# Mutations in a minibinder designed against putative aminotransferase A

The target is putative aminotransferase A from Bacillota, possibly a single domain of it: MTSDLSVYETNMNLLYDKLTALGFEVERPGGTFYIFPKALEEDANAFCMKAREFDLLLVPSDSFGVKGYVRLAYCIDTEKVKRSLPALEKLAAAYRK

The starting minibinder: DDEIDELFEELRDVLEEILAKELKKFKKKGDEEEAEEEAKSSFKKVLKVFLKLVRELFDDEDEDEIEDYKDLLYIIAEDAYGQFEFFLRILSR

Co-folded model of the target and the binder:
């Protein structure tokens, strides 16, 4: 784990900006290494399974007793975050009709 | 380094399990401001359980080793609080 907070801020901004541009309901994180967009369907587990088809590893908020949200980590290598951005676009497109 | 990263992940997993258990006990009491105060109070309980488990992960009598990771433990705790506070706000809506 790095203590370089500027890397985490960069990663967070990349994800937050992409998620909001794609139409996700999401709050900018405060003090955590995770961002929590609302799933694009009622069943967050099903949404996470769909995300795996695009190599996105999301955790459904159901594991915390909360419905309808997913957890996406950004305390990782910035290159991994950048590679996830096109995957997020494909995932969102799968829910646009 | 890999050994520190693995320790960090184990500690996060333990703390997330405790956090999930506490979140599942939550009953809505009021608005989001009251939920934020509940989060602070409940997080003290989560932190106590977490620190007890951290001591069990190190040699029982090696308090110096725990002190060496103090900054890491605070970082993990701050992350856990952020997740806990977010979920409590959602549950209070």
């Amino acid at each position: 784990m790095t203590s370089d907070l500027s890397v985490y801020e960069t990663n967070m901004n990349l994800l937050y900006d992409k998620l909001t541009a794609l139409g996700f309901e999401v709050e900018r994180p405060g003090g955590t290494f995770y961002i929590f967009p609302k799933a694009l369907e009622e069943d967050a587990n099903a949404f996470c399974m769909k995300a795996r088809e695009f190599d996105l590893l999301l955790v459904p908020s159901d594991s915390f007793g909360v419905k309808g949200y997913v957890r996406l980590a950004y305390c990782i290598d910035t290159e991994k975050v950048k590679r996830s951005l096109p995957a997020l676009e494909k995932l969102a497109a799968a829910y646009r009709k | 380094d890999d050994e520190i990263d693995e320790l960090f992940e184990e500690l996060r997993d333990v703390l997330e399990e405790i956090l999930a258990k506490e979140l599942k006990k939550f009953k809505k009491k009021g608005d989001e401001e009251e939920a934020e105060e509940e989060a602070k109070s409940s997080f003290k309980k989560v932190l106590k359980v977490f620190l007890k488990l951290v001591r069990e992960l190190f040699d029982d009598e090696d308090e110096d080793e725990i002190e060496d990771y103090k900054d890491l433990l605070y970082i993990i705790a701050e992350d856990a609080y952020g997740q806990f506070e977010f979920f409590l706000r959602i549950l209070s809506r």

Every structure and every effect on binding described here is predicted by computation rather than measured.

1. Q: Binder I90, in helix 3, rests against target V66 and Y69. Do we expect I to V at position 90 to keep, gain or lose binding? A: It likely gains, and this variant becomes the baseline. V90 holds both contacts, and binder R93 adds a hydrogen bond to target Y69, while binder L23 and K24 ease away from target F64. The smaller hydrophobic side chain may let the end of the helix settle better.

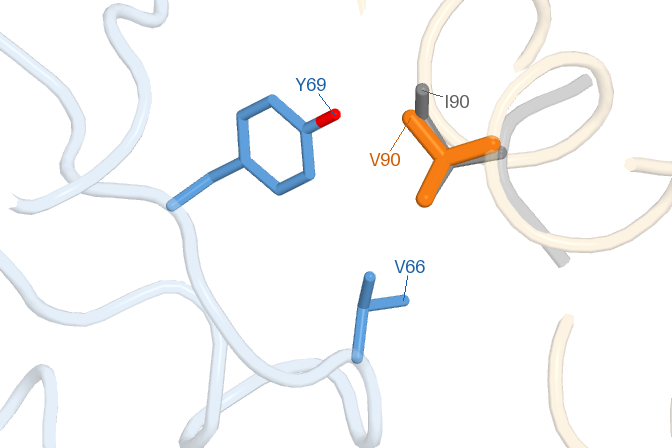
I to V at position 90, with the old side chain gray, the new one orange, and target V66 and Y69 blue. These views use one predicted model apiece and draw its polar contacts as dashes; a bond that most other predictions lack is treated as absent in the text.

2. Q: Binder L91 touches target V66, and R93, the binder's last residue, hydrogen-bonds to target Y69. What happens to binding with L to W at position 91 and R to M at position 93? A: It likely drops sharply, so the baseline stays. The variant has no reliable placement on the target. Tryptophan may be too bulky, and methionine cannot donate arginine's hydrogen bond, but we cannot separate the two effects.

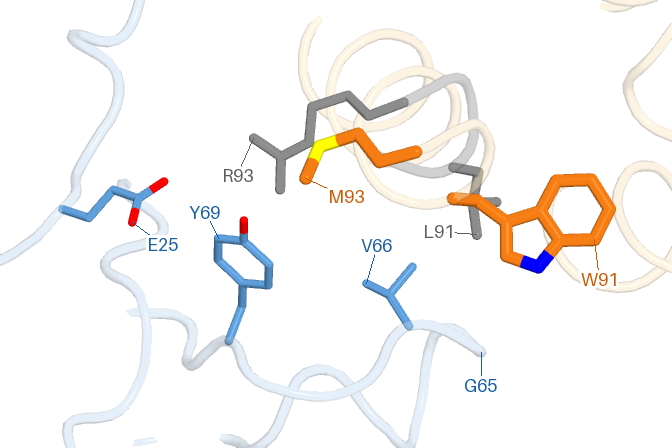
L to W at position 91 and R to M at position 93, near target G65, V66 and Y69.

3. Q: Binder F87, in helix 3, sits among target F36, S61, F64 and V66. Is the variant with F to M at position 87 worse at binding than the baseline? A: Yes, it is predicted to be far worse, and it is dropped. No dependable bound structure emerges. Methionine is also hydrophobic, so this patch probably favors the size and flat shape of the ring.

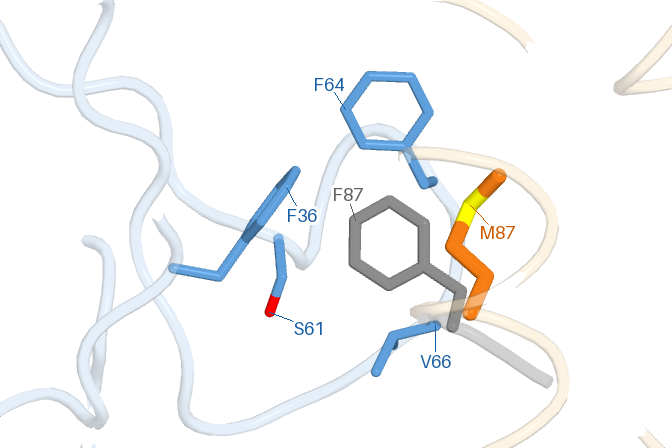
F to M at position 87, laid onto the earlier design's pose among target F36, S61, F64 and V66.

4. Q: Binder E78, in helix 3, only grazes target G31. Would you expect E to L at position 78 to keep, gain or lose binding? A: It likely loses binding, and E78 stays. Leucine grazes the same glycine, so the contacts do not explain the loss.

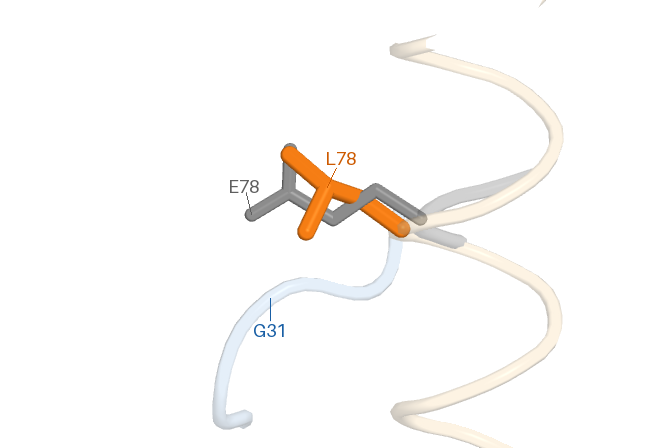
E to L at position 78, beside target G31.

5. Q: Binder L23, in helix 1, brushes target F64, while binder F87 meets target F36, S61, F64 and V66. What happens to binding with L to H at position 23 and F to L at position 87? A: It likely falls a long way, and neither mutation is kept. Where the binder sits becomes uncertain. Losing the ring is a plausible cause, given variant 3, though the histidine may contribute.

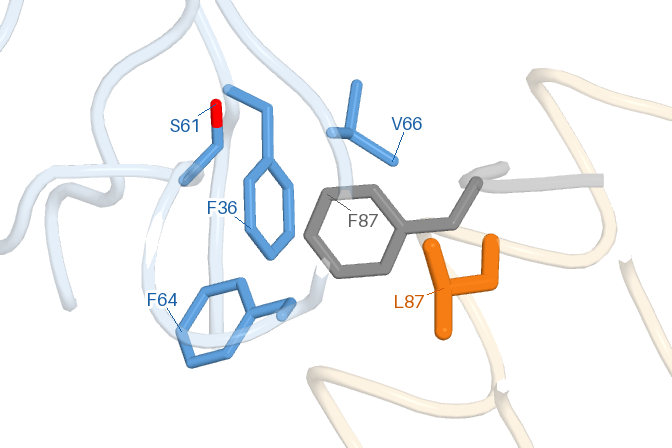
F to L at position 87, with target F36, S61, F64 and V66.

6. Q: Binder A20, in helix 1, touches target F64, and binder E37, in helix 2, has no lasting target contact. With A to R at position 20 and E to R at position 37, is binding worse than in the baseline? A: No, it is predicted to be far better, and both mutations join V90 in the baseline. R20 still lies against target F64 and adds a hydrogen bond to the backbone of target S63. R37 finds no steady partner. Arginine's long stem and polar tip make position 20 the likelier source of the gain, but neither mutation is tested alone, and the charge reversal at 37 could matter too.

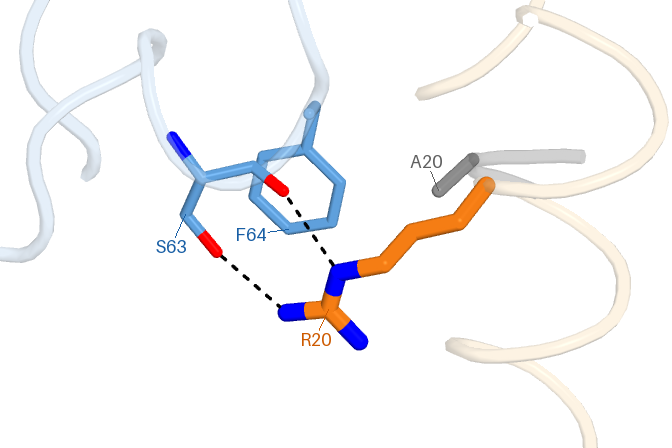
A to R at position 20, beside target S63 and F64.

7. Q: Binder D79, in helix 3, hydrogen-bonds to the backbone of target T32 and F33 and leans on F33 and Y34. Binder F87 now contacts target F36, F64 and V66. Should D to M at position 79 with F to Y at position 87 keep, gain or lose binding? A: The pair likely loses binding and is set aside. M79 touches target F33, Y34 and C75 without the hydrogen bonds, and Y87 adds target S61. Binder Q83 reaches target F64, but contacts with target M1 and S3 disappear. The missing hydrogen bonds may outweigh the added packing.

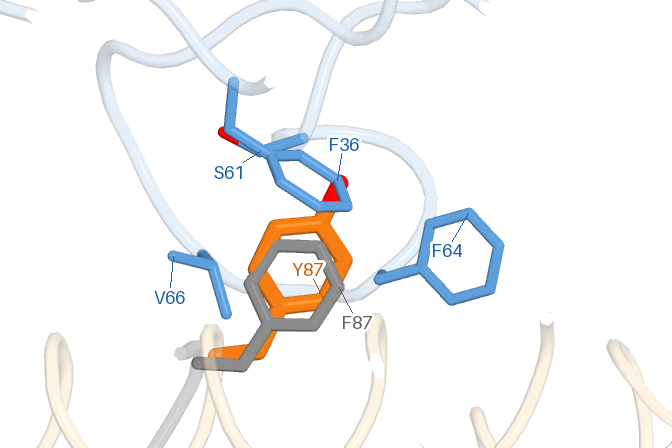
F to Y at position 87, among target F36, S61, F64 and V66.

8. Q: Binder Q83, in helix 3, lies against target Y34 and F36 and hydrogen-bonds to target R71. What happens to binding with Q to E at position 83? A: It likely goes down steeply, so Q83 stays. E83 keeps both aromatic neighbors but loses the bond to R71, and no salt bridge replaces it. Elsewhere, packing is gained at target T32 and Y34 and lost at M1 and S3. A charge is probably costly to bury beside these rings, even with an arginine nearby.

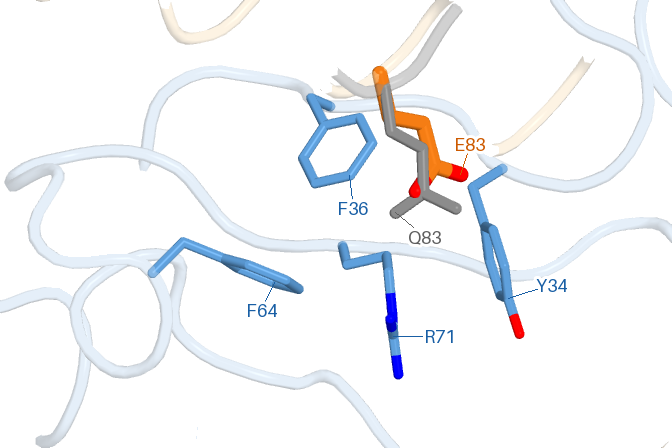
Q to E at position 83, with target Y34, F36, F64 and R71.

9. Q: Binder D79 bonds to the backbone of the target loop at T32 and F33. Is the variant with only D to M at position 79 worse at binding than the baseline? A: Yes, far worse by prediction, and D79 stays. Methionine still meets target F33 and Y34, but both hydrogen bonds vanish, as do binder contacts with target M1 and G65. Aspartate probably anchors this loop in a way packing cannot replace. The milder loss in variant 7 suggests that Y87 partly compensates when M79 is present.

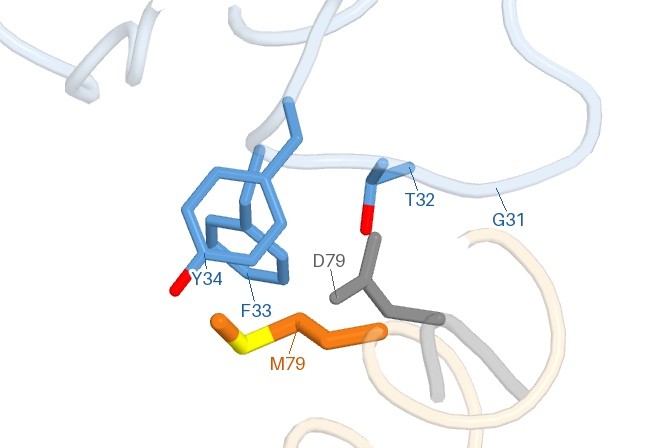
D to M at position 79, beside target G31, T32, F33 and Y34.

10. Q: Binder R20 bonds to the target backbone at S63, and binder D79 does so at T32 and F33. Do we expect R to L at position 20 with D to L at position 79 to keep, gain or lose binding? A: It likely loses a great deal, and the baseline stands. The binder cannot be placed with confidence. Leucine's side chain makes no hydrogen bonds, so the pair presumably removes an anchor from each of two helices.

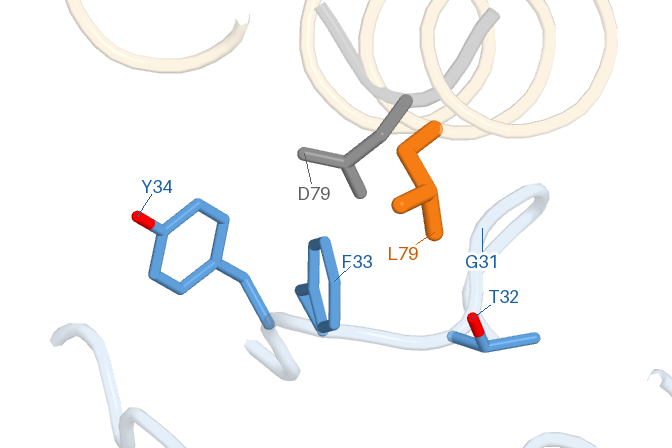
D to L at position 79, beside target G31, T32, F33 and Y34.

11. Q: Binder L19, in helix 1, presses against target F64. What happens to binding with L to V at position 19? A: It likely goes down, and L19 is retained. V19 has no consistent target contact, and binder R12 leaves target M1. Valine seems too short to reach the ring. Compare position 90, where a shortened side chain keeps its partners.

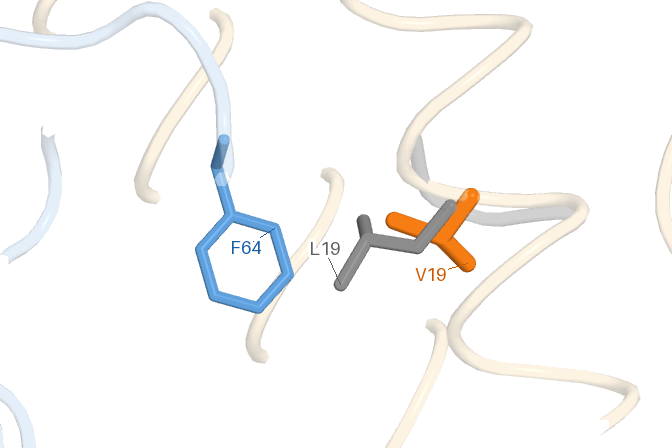
L to V at position 19, near target F64.

12. Q: Binder E78 has no steady target partner in this baseline, while binder F87 touches target F36, F64 and V66. Does the variant with E to R at position 78 and F to Y at position 87 bind worse than the baseline? A: Yes, it is predicted to, and it is dropped. R78 just brushes target T32, and Y87 again adds target S61. Binder D79 gains packing on target T32, but binder R12, I75 and I76 lose theirs on target M1, T32 and F33, respectively. That loosening may explain the loss, and either mutation could cause it.

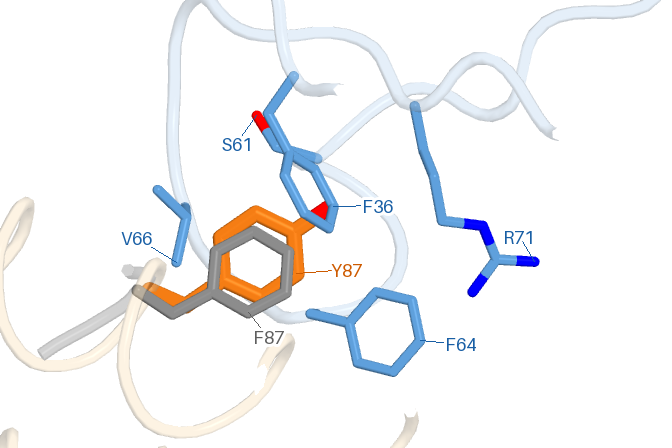
F to Y at position 87, with target F36, S61, F64, V66 and R71.

13. Q: Binder Q83 combines packing against target Y34 and F36 with a hydrogen bond to target R71. Would you expect Q to M at position 83 to keep, gain or lose binding? A: It likely loses heavily, so Q83 remains. M83 touches both rings and adds target F64, but the hydrogen bond is gone. The binder shifts, bringing its D5 close to the like charge of target D77. Taken with variant 8, this suggests that the site needs a side chain that is both neutral and polar.

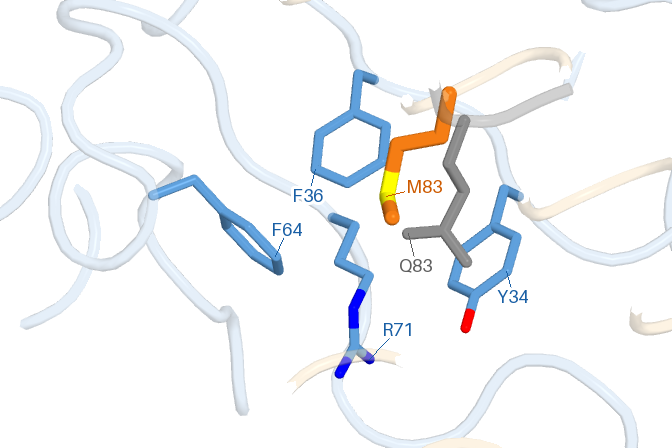
Q to M at position 83, with target Y34, F36, F64 and R71.

14. Q: Binder F86, in helix 3, nestles against target E27, F36 and Y69. What happens to binding with F to Y at position 86? A: It likely drops sharply, and the baseline is unchanged. There is no trustworthy bound structure to inspect. Tyrosine adds only a hydroxyl, which may crowd the site or be buried without a partner.

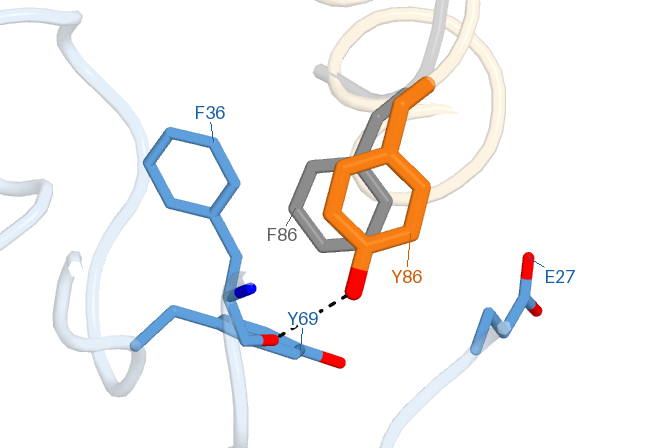
F to Y at position 86, among target E27, F36 and Y69.

15. Q: Binder F8, in helix 1, skims target M1, and binder Q83 engages target Y34, F36 and R71. With F to L at position 8 and Q to K at position 83, is binding worse than in the baseline? A: Yes, it is computed to be much worse, and neither mutation is kept. The binder finds no convincing position. Lysine would put a positive charge beside target R71, a plausible cause, though the share of position 8 is unknown.

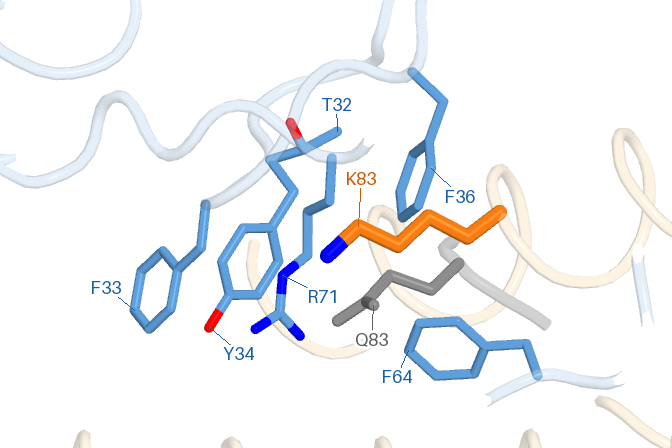
Q to K at position 83, with target residues including Y34, F36 and R71.

16. Q: Binder L23 lightly touches target F64, and binder V90 rests on target V66 and Y69. Should L to A at position 23 with V to D at position 90 keep, gain or lose binding? A: A large loss is likely, and the baseline holds. The bound arrangement is uncertain. Aspartate would press a charge against a hydrophobic patch, while alanine might weaken the binder's own packing. Either or both could be responsible.

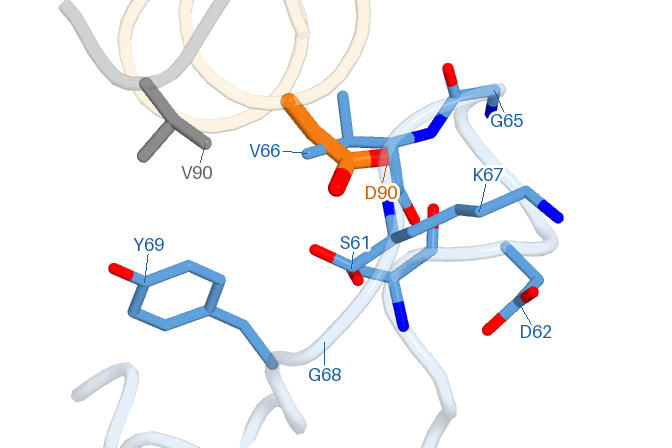
V to D at position 90, laid onto the earlier design's pose near target V66 and Y69.

17. Q: The ring of binder F86 spans target E27, F36 and Y69. What happens to binding with F to V at position 86? A: It likely falls steeply, and F86 stays. No reliable complex is predicted. Valine probably leaves much of the space empty. Since tyrosine also fares badly, the site appears to be closely matched to phenylalanine.

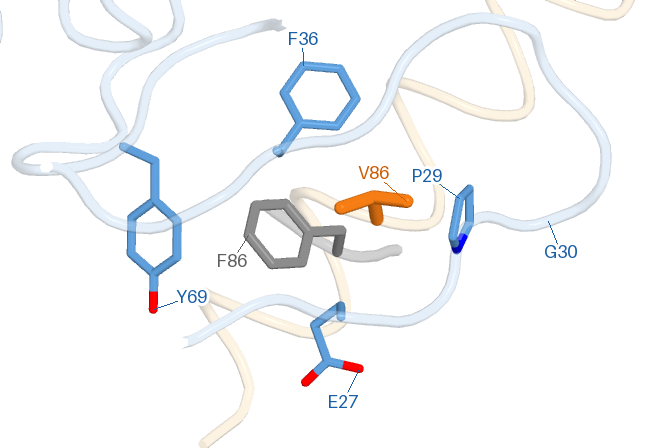
F to V at position 86, with target residues including E27, F36 and Y69.

18. Q: Binder L23 grazes target F64, and binder F87 contacts target F36, F64 and V66. Is the variant with L to M at position 23 and F to H at position 87 worse at binding than the baseline? A: Yes, it is predicted to be far worse, and it is dropped. M23 brushes target F64 and V66, H87 keeps all three partners, and binder R12 leaves target M1. These small changes hardly explain so large a loss. Histidine's smaller, more polar ring may suit the patch poorly, but its effect is not isolated.

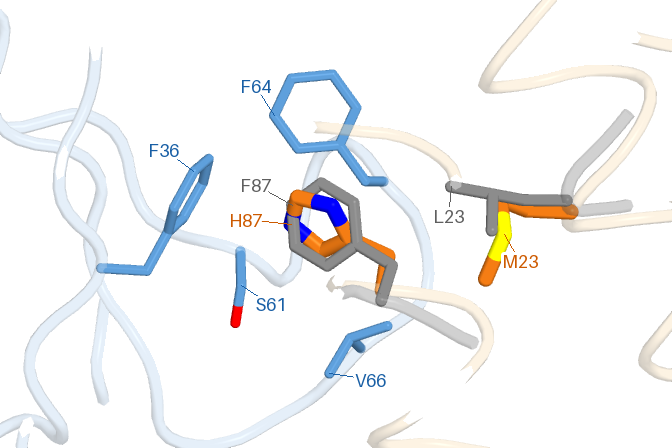
F to H at position 87 and L to M at position 23, with target F36, S61, F64 and V66.

The best design overall is variant 6, which is predicted to bind far better than the start, with a confidently modelled interface. It carries I to V at position 90, A to R at position 20 and E to R at position 37.

Its sequence: DDEIDELFEELRDVLEEILRKELKKFKKKGDEEEAEREAKSSFKKVLKVFLKLVRELFDDEDEDEIEDYKDLLYIIAEDAYGQFEFFLRVLSR

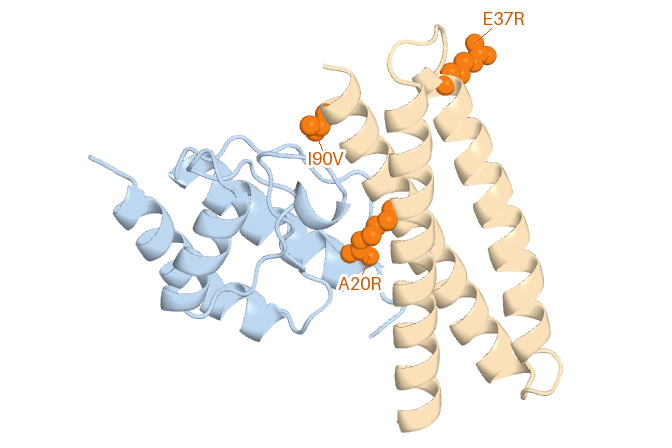
The whole final complex, with the target pale blue, the binder pale orange, and the side chains that differ from the start as orange spheres.

What, then, does this target want from a binder? The predictions favor an interface carried mainly by helix 3, with two polar anchors. Aspartate at 79 bonds to the backbone of target T32 and F33, and neutral glutamine at 83 bonds to target R71 while lying against Y34 and F36. Further along, they favor phenylalanines at 86 and 87, both touching target F36, and a compact hydrophobic valine at 90 against target V66 and Y69.

In helix 1, the predictions favor leucine at 19, long enough to reach target F64, and arginine at 20, which bonds to the backbone of target S63, although its gain is seen only together with R37. The modelled interface also has salt bridges from binder E16 to target R71 and from binder R89 and R93 to target E27, none of them tested in isolation.

The predictions argue against trading the polar anchors for hydrophobic side chains, placing a charge at 83 or probably at 90, shortening L19, putting leucine at 78, and replacing either phenylalanine. Even mutations that look conservative, such as Q to E at position 83 or F to Y at position 86, carry a large predicted cost on this surface.